The target was an AsnC family transcriptional regulator, or possibly one domain of it: MDETDYKIIDFLREDSRETNMEIARKLNVSEGTIRKRIMNLVNSGIIRKFTIETSLSIEGIVLIELDSRQASNTLKTLKSLYSDIYEFSGSIDVAVRISKNTIEELNMEVDKIRDLKGVVNTDTMVRLK

The starting binder was a nanobody: QVQLVESGGGSAQPGGSLRLSCAVSGSDFITLTMGWFRQAPGKQRELVARIYSSGGSTNYADSVKGRFTISRDNGWNTVYLQSNSLKPEDSAVYYCNVSALNLKLFRLRDYWGQGTQVTVSS

Backbone model:
Amino acid sequence: MDETDYKIIDFLREDSRETNMEIARKLNVSEGTIRKRIMNLVNSGIIRKFTIETSLSIEGIVLIELDSRQASNTLKTLKSLYSDIYEFSGSIDVAVRISKNTIEELNMEVDKIRDLKGVVNTDTMVRLK
Amino acid sequence: QVQLVESGGGSAQPGGSLRLSCAVSGSDFITLTMGWFRQAPGKQRELVARIYSSGGSTNYADSVKGRFTISRDNGWNTVYLQSNSLKPEDSAVYYCNVSALNLKLFRLRDYWGQGTQVTVSS
Repeated sequence: MDETDYKIIDFLREDSRETNMEIARKLNVSEGTIRKRIMNLVNSGIIRKFTIETSLSIEGIVLIELDSRQASNTLKTLKSLYSDIYEFSGSIDVAVRISKNTIEELNMEVDKIRDLKGVVNTDTMVRLK
Repeated sequence: QVQLVESGGGSAQPGGSLRLSCAVSGSDFITLTMGWFRQAPGKQRELVARIYSSGGSTNYADSVKGRFTISRDNGWNTVYLQSNSLKPEDSAVYYCNVSALNLKLFRLRDYWGQGTQVTVSS
């Protein structure tokens, strides 16, 4: 990755709908150059997804404690279900970020996590605006 | 903070019935899910039945469908499990479980009762 790639990523962090033409104009390069660079960033896995942020969603960070005997299998399952997943050392093993339309829907999703074999405990921080 | 008090466990004959109750008390919380789990010796704890505040939808383990009914009072202060047509394999410690939003901490947590023994004669 070079300086241009980092600048492209920064523009897309602020607005993931920004067009290749708009980025090219800001960087004084061709649109084809930007398209090729973004394609390479996606294919290499540096850019994992394009998404939205909305004030209409309820977000939670689900802090998960895993049974050490089942942790590897449970972690594989969690990684297959959630792309926004973070592993830790310490008393909390895993965190998952979940967005839903209502607190009830968030709670239902957290209940599904609690039902997975190997999940000992959860504690969900609900984001305030 | 949130306290769960279970009652209604005990012994039954095969084909008999028991009604489990769980009273939820405390301050500064909203109950989102109420349910029952059970654990037999040497086995992992398993879901028996759950009721959601959203729409009042329910979920049952396949092993209890048609025999067990979960319900709650209008204020979401008490959850019930009506356990009919009891079998020896229903023998376990039954745990009340509640998912609730803590209004002071803005944390979604689950809470467990102490467990109540259900024993069905073989």

The site spanned a helix of the target, from Ile103 to Asp115, and a strand from Val120 to Val126, with nearby loops. The nanobody's CDR1 and CDR2 met the helix, while CDR3 reached both helix and strand. Numbering is sequential along each chain, and all mutations are in the binder. Structures and outcomes here are model predictions, and experiments might show something different.

The first candidate, Thr31Ile with Asp110Gly, scored above the start and was kept. Position 31 made no stable contact either way. In CDR3, Gly110 gave up a salt bridge to target Arg114, while the binder's framework gained contacts: Phe37 against that arginine, and Arg45 with the backbone of target Val120. Removing the side chain may have let the framework settle closer.

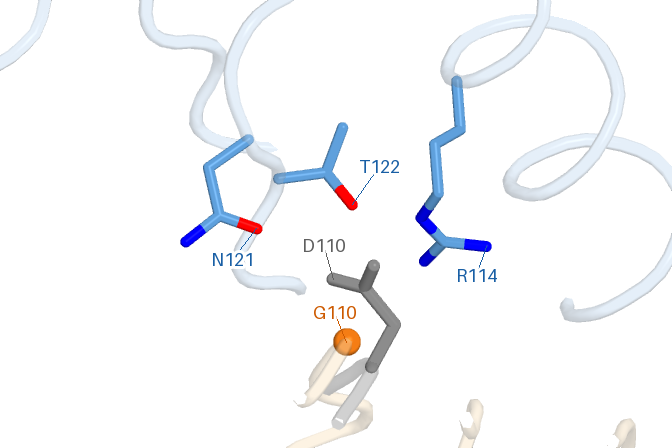
Asp110Gly beside target Arg114, Asn121 and Thr122, with the old side chain gray, the new one orange and target residues blue. Here and below, any dashes link polar atoms that lie close in one sampled model; the discussion ignores those that don't recur across predictions.

Adding Ile30Arg, Thr33Ser and Phe106Arg raised the score again, making this the best design so far. In CDR1, Arg30 formed a new salt bridge with target Glu104, and Ser33 preserved the hydrogen bonds to target Asn107 and Asp111. In CDR3, Arg106 packed less against target Val126 but kept their backbone hydrogen bond. The added charge pair plausibly helped, though no mutation was tested alone.

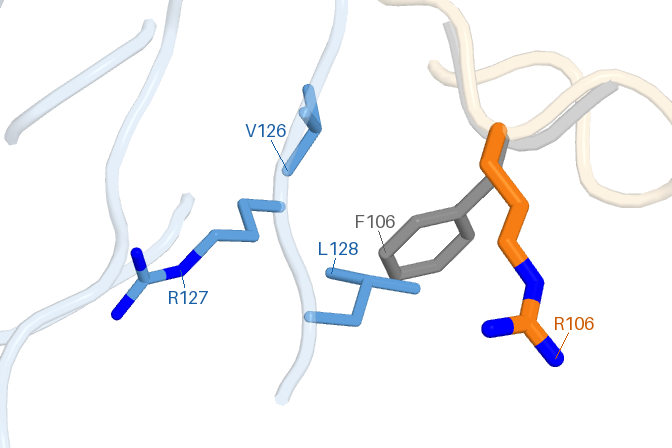
Phe106Arg near target Val126, Arg127 and Leu128.

Ser99Gly, Arg106Phe and Gly110Asp together scored below the best design so far. Gly99 lost a hydrogen bond to target Asn107, and Phe106 lost the backbone bond to target Val126. Asp110 regained its salt bridge and bonded to target Thr122, which apparently did not compensate.

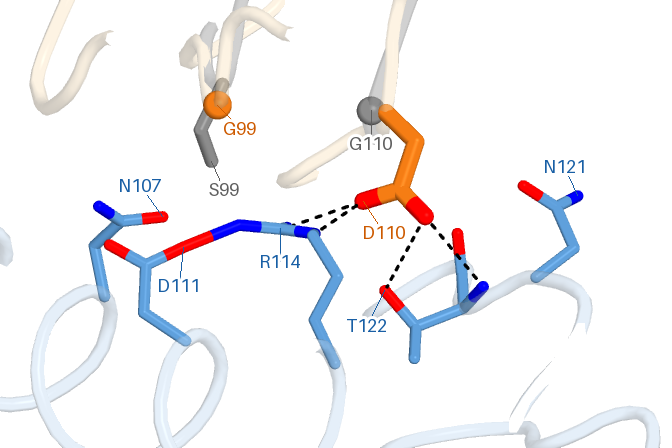
Gly110Asp and Ser99Gly with target Asn107, Arg114 and Thr122.

Arg109Asn with Gly110Tyr scored far below the best design so far. Asn109 dropped the salt bridge to target Asp123. Tyr110 reached target Asp111 and Arg114, but the binder's Phe37 and Arg45 lost their contacts, perhaps because the ring held the framework away.

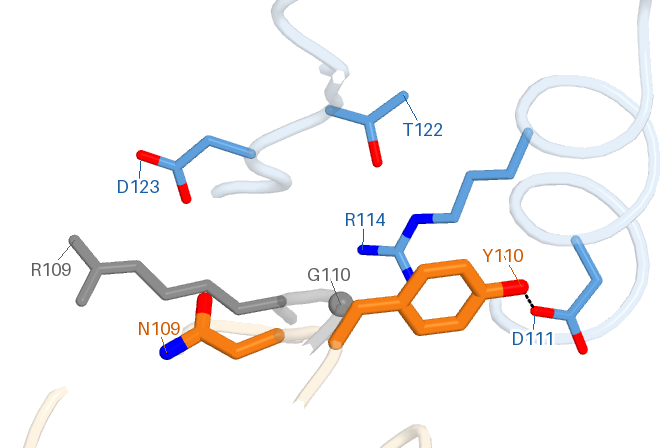
Gly110Tyr and Arg109Asn near target Asp111, Arg114 and Asp123.

The score also fell steeply with Ser33Gln and Arg50His, and no reliable binding pose emerged. Arg50, in CDR2, had bridged target Asp111 and Asp115. Histidine is shorter and mostly uncharged, so it probably could not do the same, while glutamine may have crowded the space Ser33 occupied.

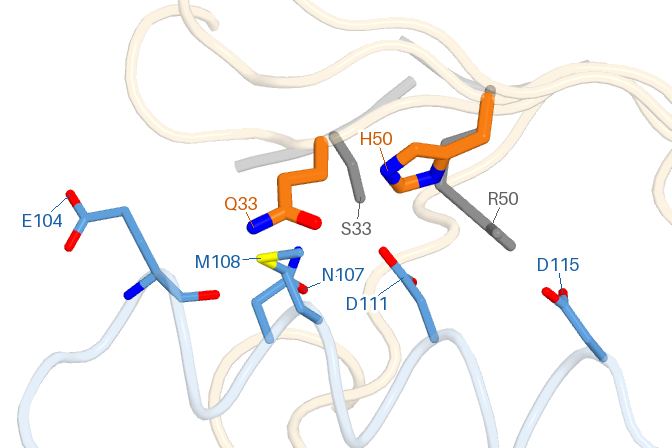
Arg50His and Ser33Gln overlaid on the earlier design's pose, near target Asn107, Asp111 and Asp115.

A candidate pairing Ser99Gly with Leu108Met landed far below the best design so far. Leu108, in CDR3, had sat between helix and strand, against target Asn107, Val110 and Thr124. Methionine touched more of this largely hydrophobic patch, but binder positions 33 and 99 both lost their bonds to target Asn107, and some framework contacts went too. Broader packing did not ensure stronger predicted binding.

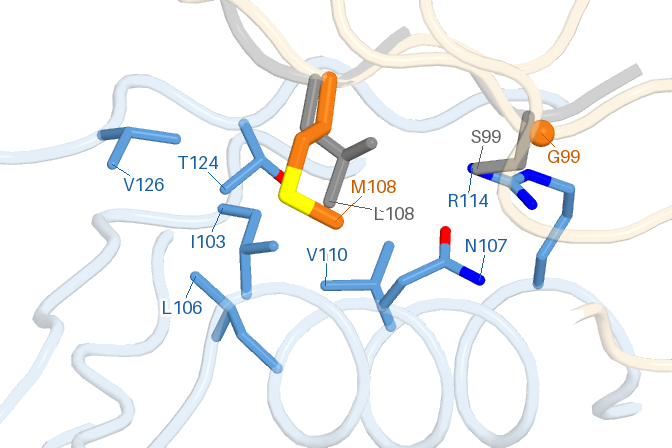
Leu108Met and Ser99Gly among target Ile103, Leu106, Asn107, Val110 and Thr124.

Arg30Asn with Tyr52Arg scored about level with the best design so far, which was retained. The salt bridge to target Glu104 disappeared, while Arg52 in CDR2 made one to target Asp111 and still packed against target Met108. Gain and loss may have cancelled.

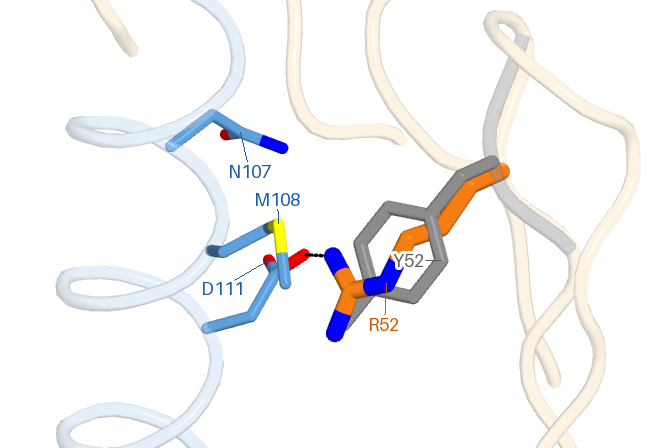
Tyr52Arg beside target Asn107, Met108 and Asp111.

Ser33Arg and Leu108Thr brought the score far down. Arg33 paired with target Asp111 but lay near the like charge of target Arg114 and no longer bonded to target Asn107. The smaller, more polar Thr108 kept its backbone bond to target Thr124 but lost leucine's packing, resting on target Ile103 instead.

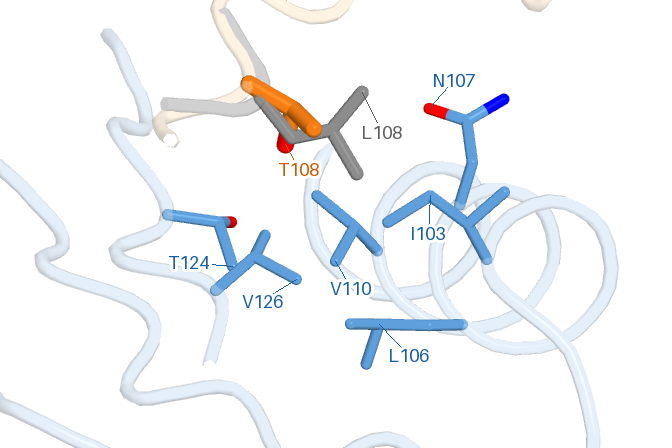
Leu108Thr with target Ile103, Asn107, Val110 and Thr124.

Arg50His, Leu101Ile and Arg107Pro scored far below as well, with no dependable pose. Leu101 had only grazed the target, but both arginines had made salt bridges, Arg107 to target Asp123. Proline could also have distorted CDR3 where it ran along the strand.

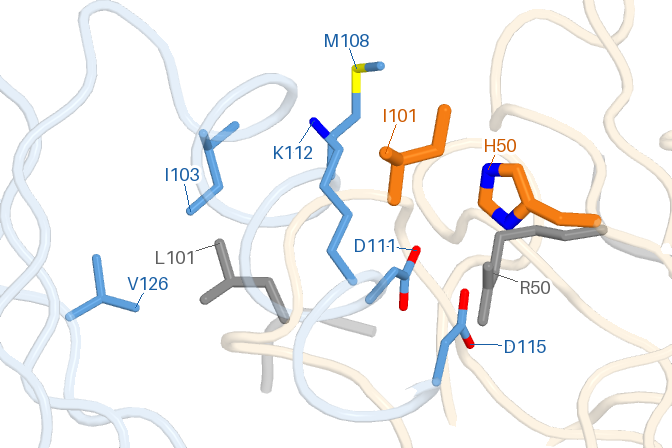
Arg50His and Leu101Ile overlaid on the earlier design's pose, near target Ile103, Asp111 and Asp115.

Asp28Gly with Leu103Ile scored above the best design so far and replaced it. Neither binder position, in CDR1 and CDR3 respectively, touched the target consistently before or after, so the contacts did not explain the gain.

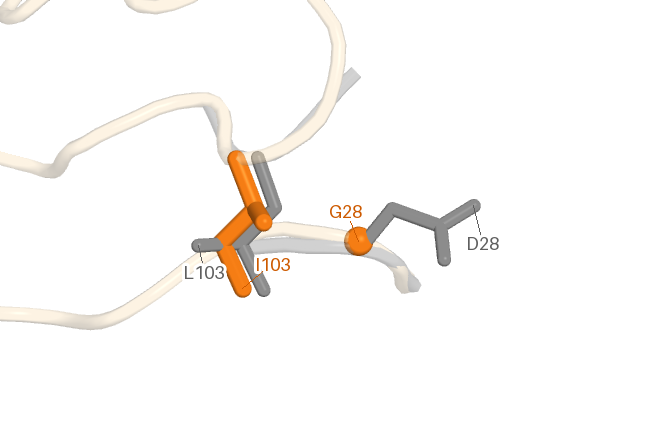
Asp28Gly and Leu103Ile, with no target residue close enough to be drawn.

Asn97Asp, Leu108Glu and Arg109Lys scored far below this new best. Position 97 stayed at the edge of the interface. Glu108 formed a salt bridge with target Arg114, but abandoned the packing on target Val110 and brought a negative charge near target Asp111. Lys109 touched target Asp123 without keeping the salt bridge, so even conserving the charge did not conserve the interaction.

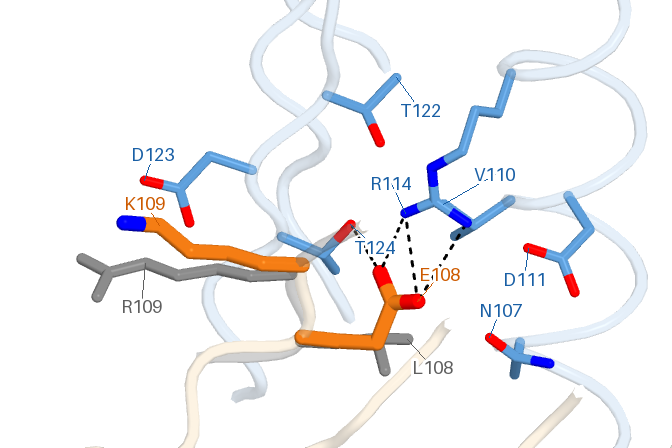
Leu108Glu and Arg109Lys near target Val110, Asp111, Arg114 and Asp123.

With Arg107Trp and Gly110Asp, the score dropped a long way. Tryptophan spread over target Leu63 and the strand but could not pair with target Asp123. Asp110 again bridged to target Arg114, while binder Leu108 lost contact with target Val110, suggesting that CDR3 had shifted.

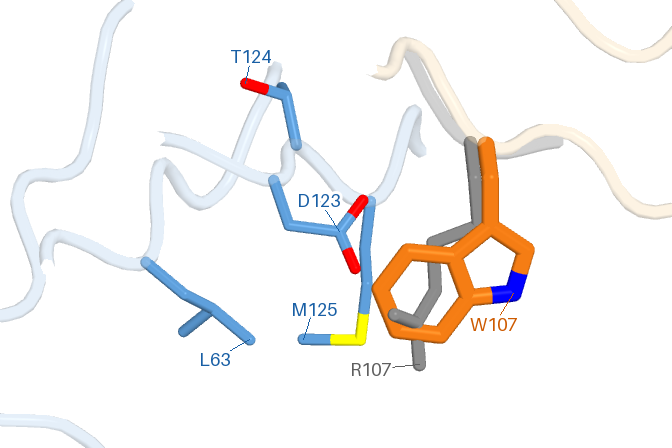
Arg107Trp against target Leu63, Asp123, Thr124 and Met125.

Asn97Ser plus Leu101Arg also finished far below the best design so far. Ser97 gained a hydrogen bond to target Arg114, but the binder's Phe37 and Trp112 stopped packing on that residue. Arg101 lay against target Ile103, a hydrophobic neighbour offering nothing to balance its charge.

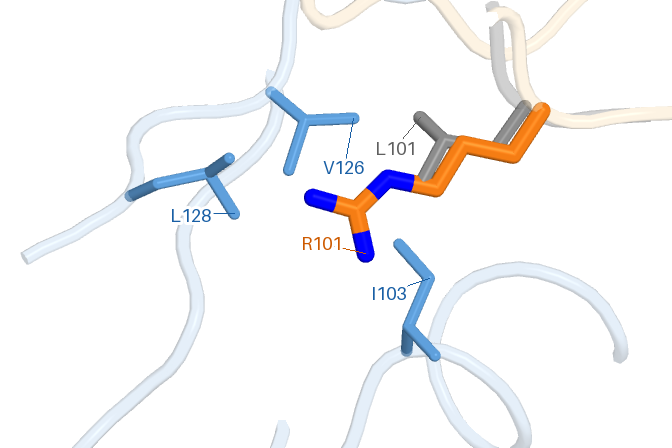
Leu101Arg near target Ile103, Val126 and Leu128.

Tyr52Phe, Asn97Arg and Arg109Tyr scored far lower and yielded no trustworthy pose. Phe52 removed only a hydroxyl. Likelier causes were the loss of Arg109, a partner of target Asp123, and a new positive charge at binder position 97, close to target Arg114.

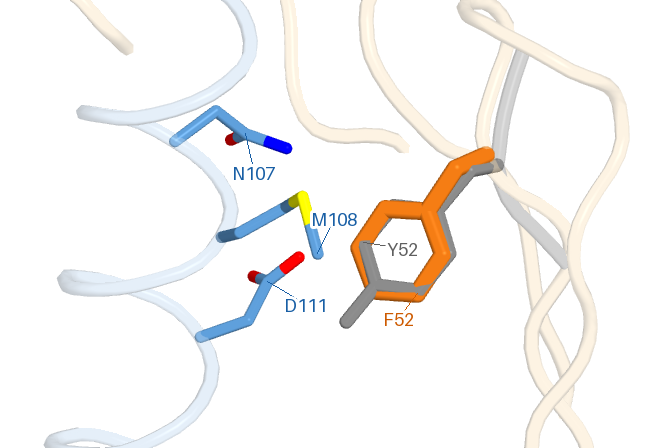
Tyr52Phe beside target Asn107, Met108 and Asp111.

Arg50Lys with Tyr52Val scored below the best design so far. Lysine kept both salt bridges to target Asp111 and Asp115, whereas valine lost contact with target Met108. That pointed to the shorter side chain at binder position 52, though lysine could have shared the cost.

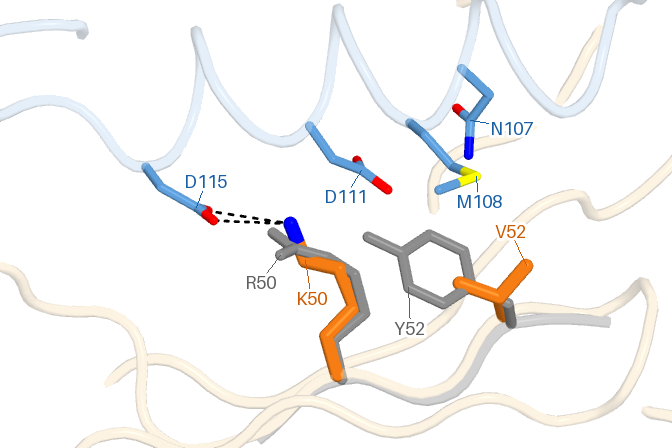
Arg50Lys and Tyr52Val with target Met108, Asp111 and Asp115.

Combining Arg50Ala, Asn97Arg and Ser99Tyr put the score far below, and the pose could not be placed with confidence. Alanine removed the charge facing the target's two helix aspartates, Arg97 risked repelling target Arg114, and a bulky ring replaced the serine that had bonded to target Asn107. Any of these might have been responsible.

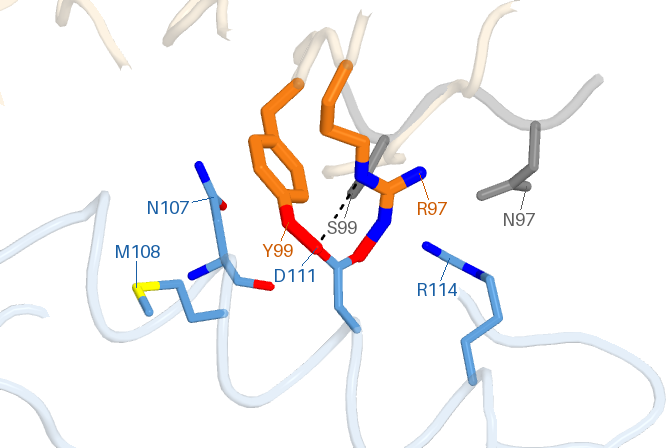
Ser99Tyr and Asn97Arg near target Asn107, Asp111 and Arg114.

Arg30Gly, Ser54Asn and Gly110Tyr scored far below the best design so far. Gly30 lost the salt bridge to target Glu104, which Asn54 in CDR2 merely packed against. Tyr110 made new contacts along the helix, but binder Arg45 again lost its backbone bonds and Leu47 left target Asp115, consistent with a displaced framework.

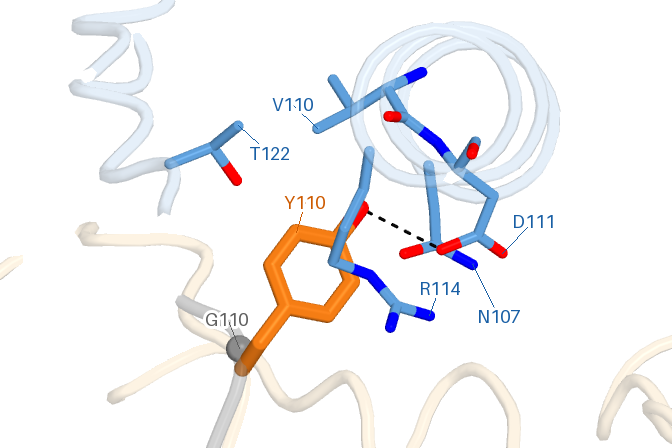
Gly110Tyr among target Val110, Asp111 and Arg114.

The best design overall carried Asp28Gly, Ile30Arg, Thr31Ile, Thr33Ser, Leu103Ile, Phe106Arg and Asp110Gly. It scored far above the start, with a confidently predicted interface: QVQLVESGGGSAQPGGSLRLSCAVSGSGFRILSMGWFRQAPGKQRELVARIYSSGGSTNYADSVKGRFTISRDNGWNTVYLQSNSLKPEDSAVYYCNVSALNIKLRRLRGYWGQGTQVTVSS

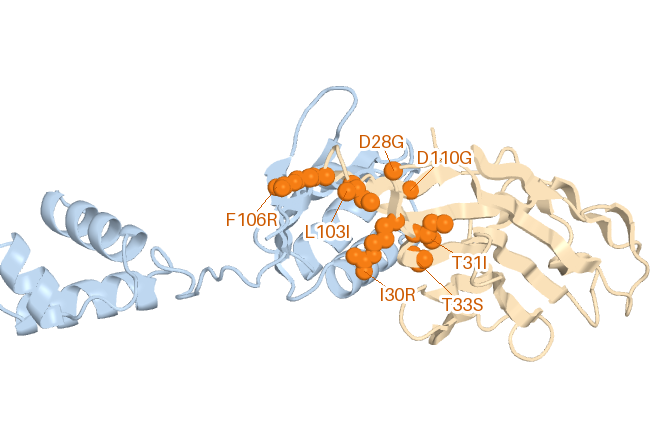
The final complex, with the target pale blue, the binder pale orange and side chains that differ from the start as orange spheres.

Mutations always came in groups, so preferences at single positions remain inferences. The predictions favored positive side chains facing the target's acidic residues: binder Arg50 at Asp111 and Asp115, Arg107 and Arg109 at Asp123, and, less decisively, Arg30 at Glu104. They favored serines at binder positions 33 and 99 to bond with target Asn107, and a long or aromatic side chain at 52 to cover target Met108. Along the strand, they favored backbone bonds from binder positions 106 and 108 to target Val126 and Thr124, with leucine at 108 packed against target Val110.

Glycine was preferred at binder position 110, probably because it left room for the framework, where Phe37 and Trp112 packed on target Arg114 and Arg45 bonded to the backbone of target Val119 and Val120. The predictions argued against removing the charge at binder position 50, enlarging 33, placing arginine at 97 or making 108 polar, and against gaining local contacts at the expense of those the framework made.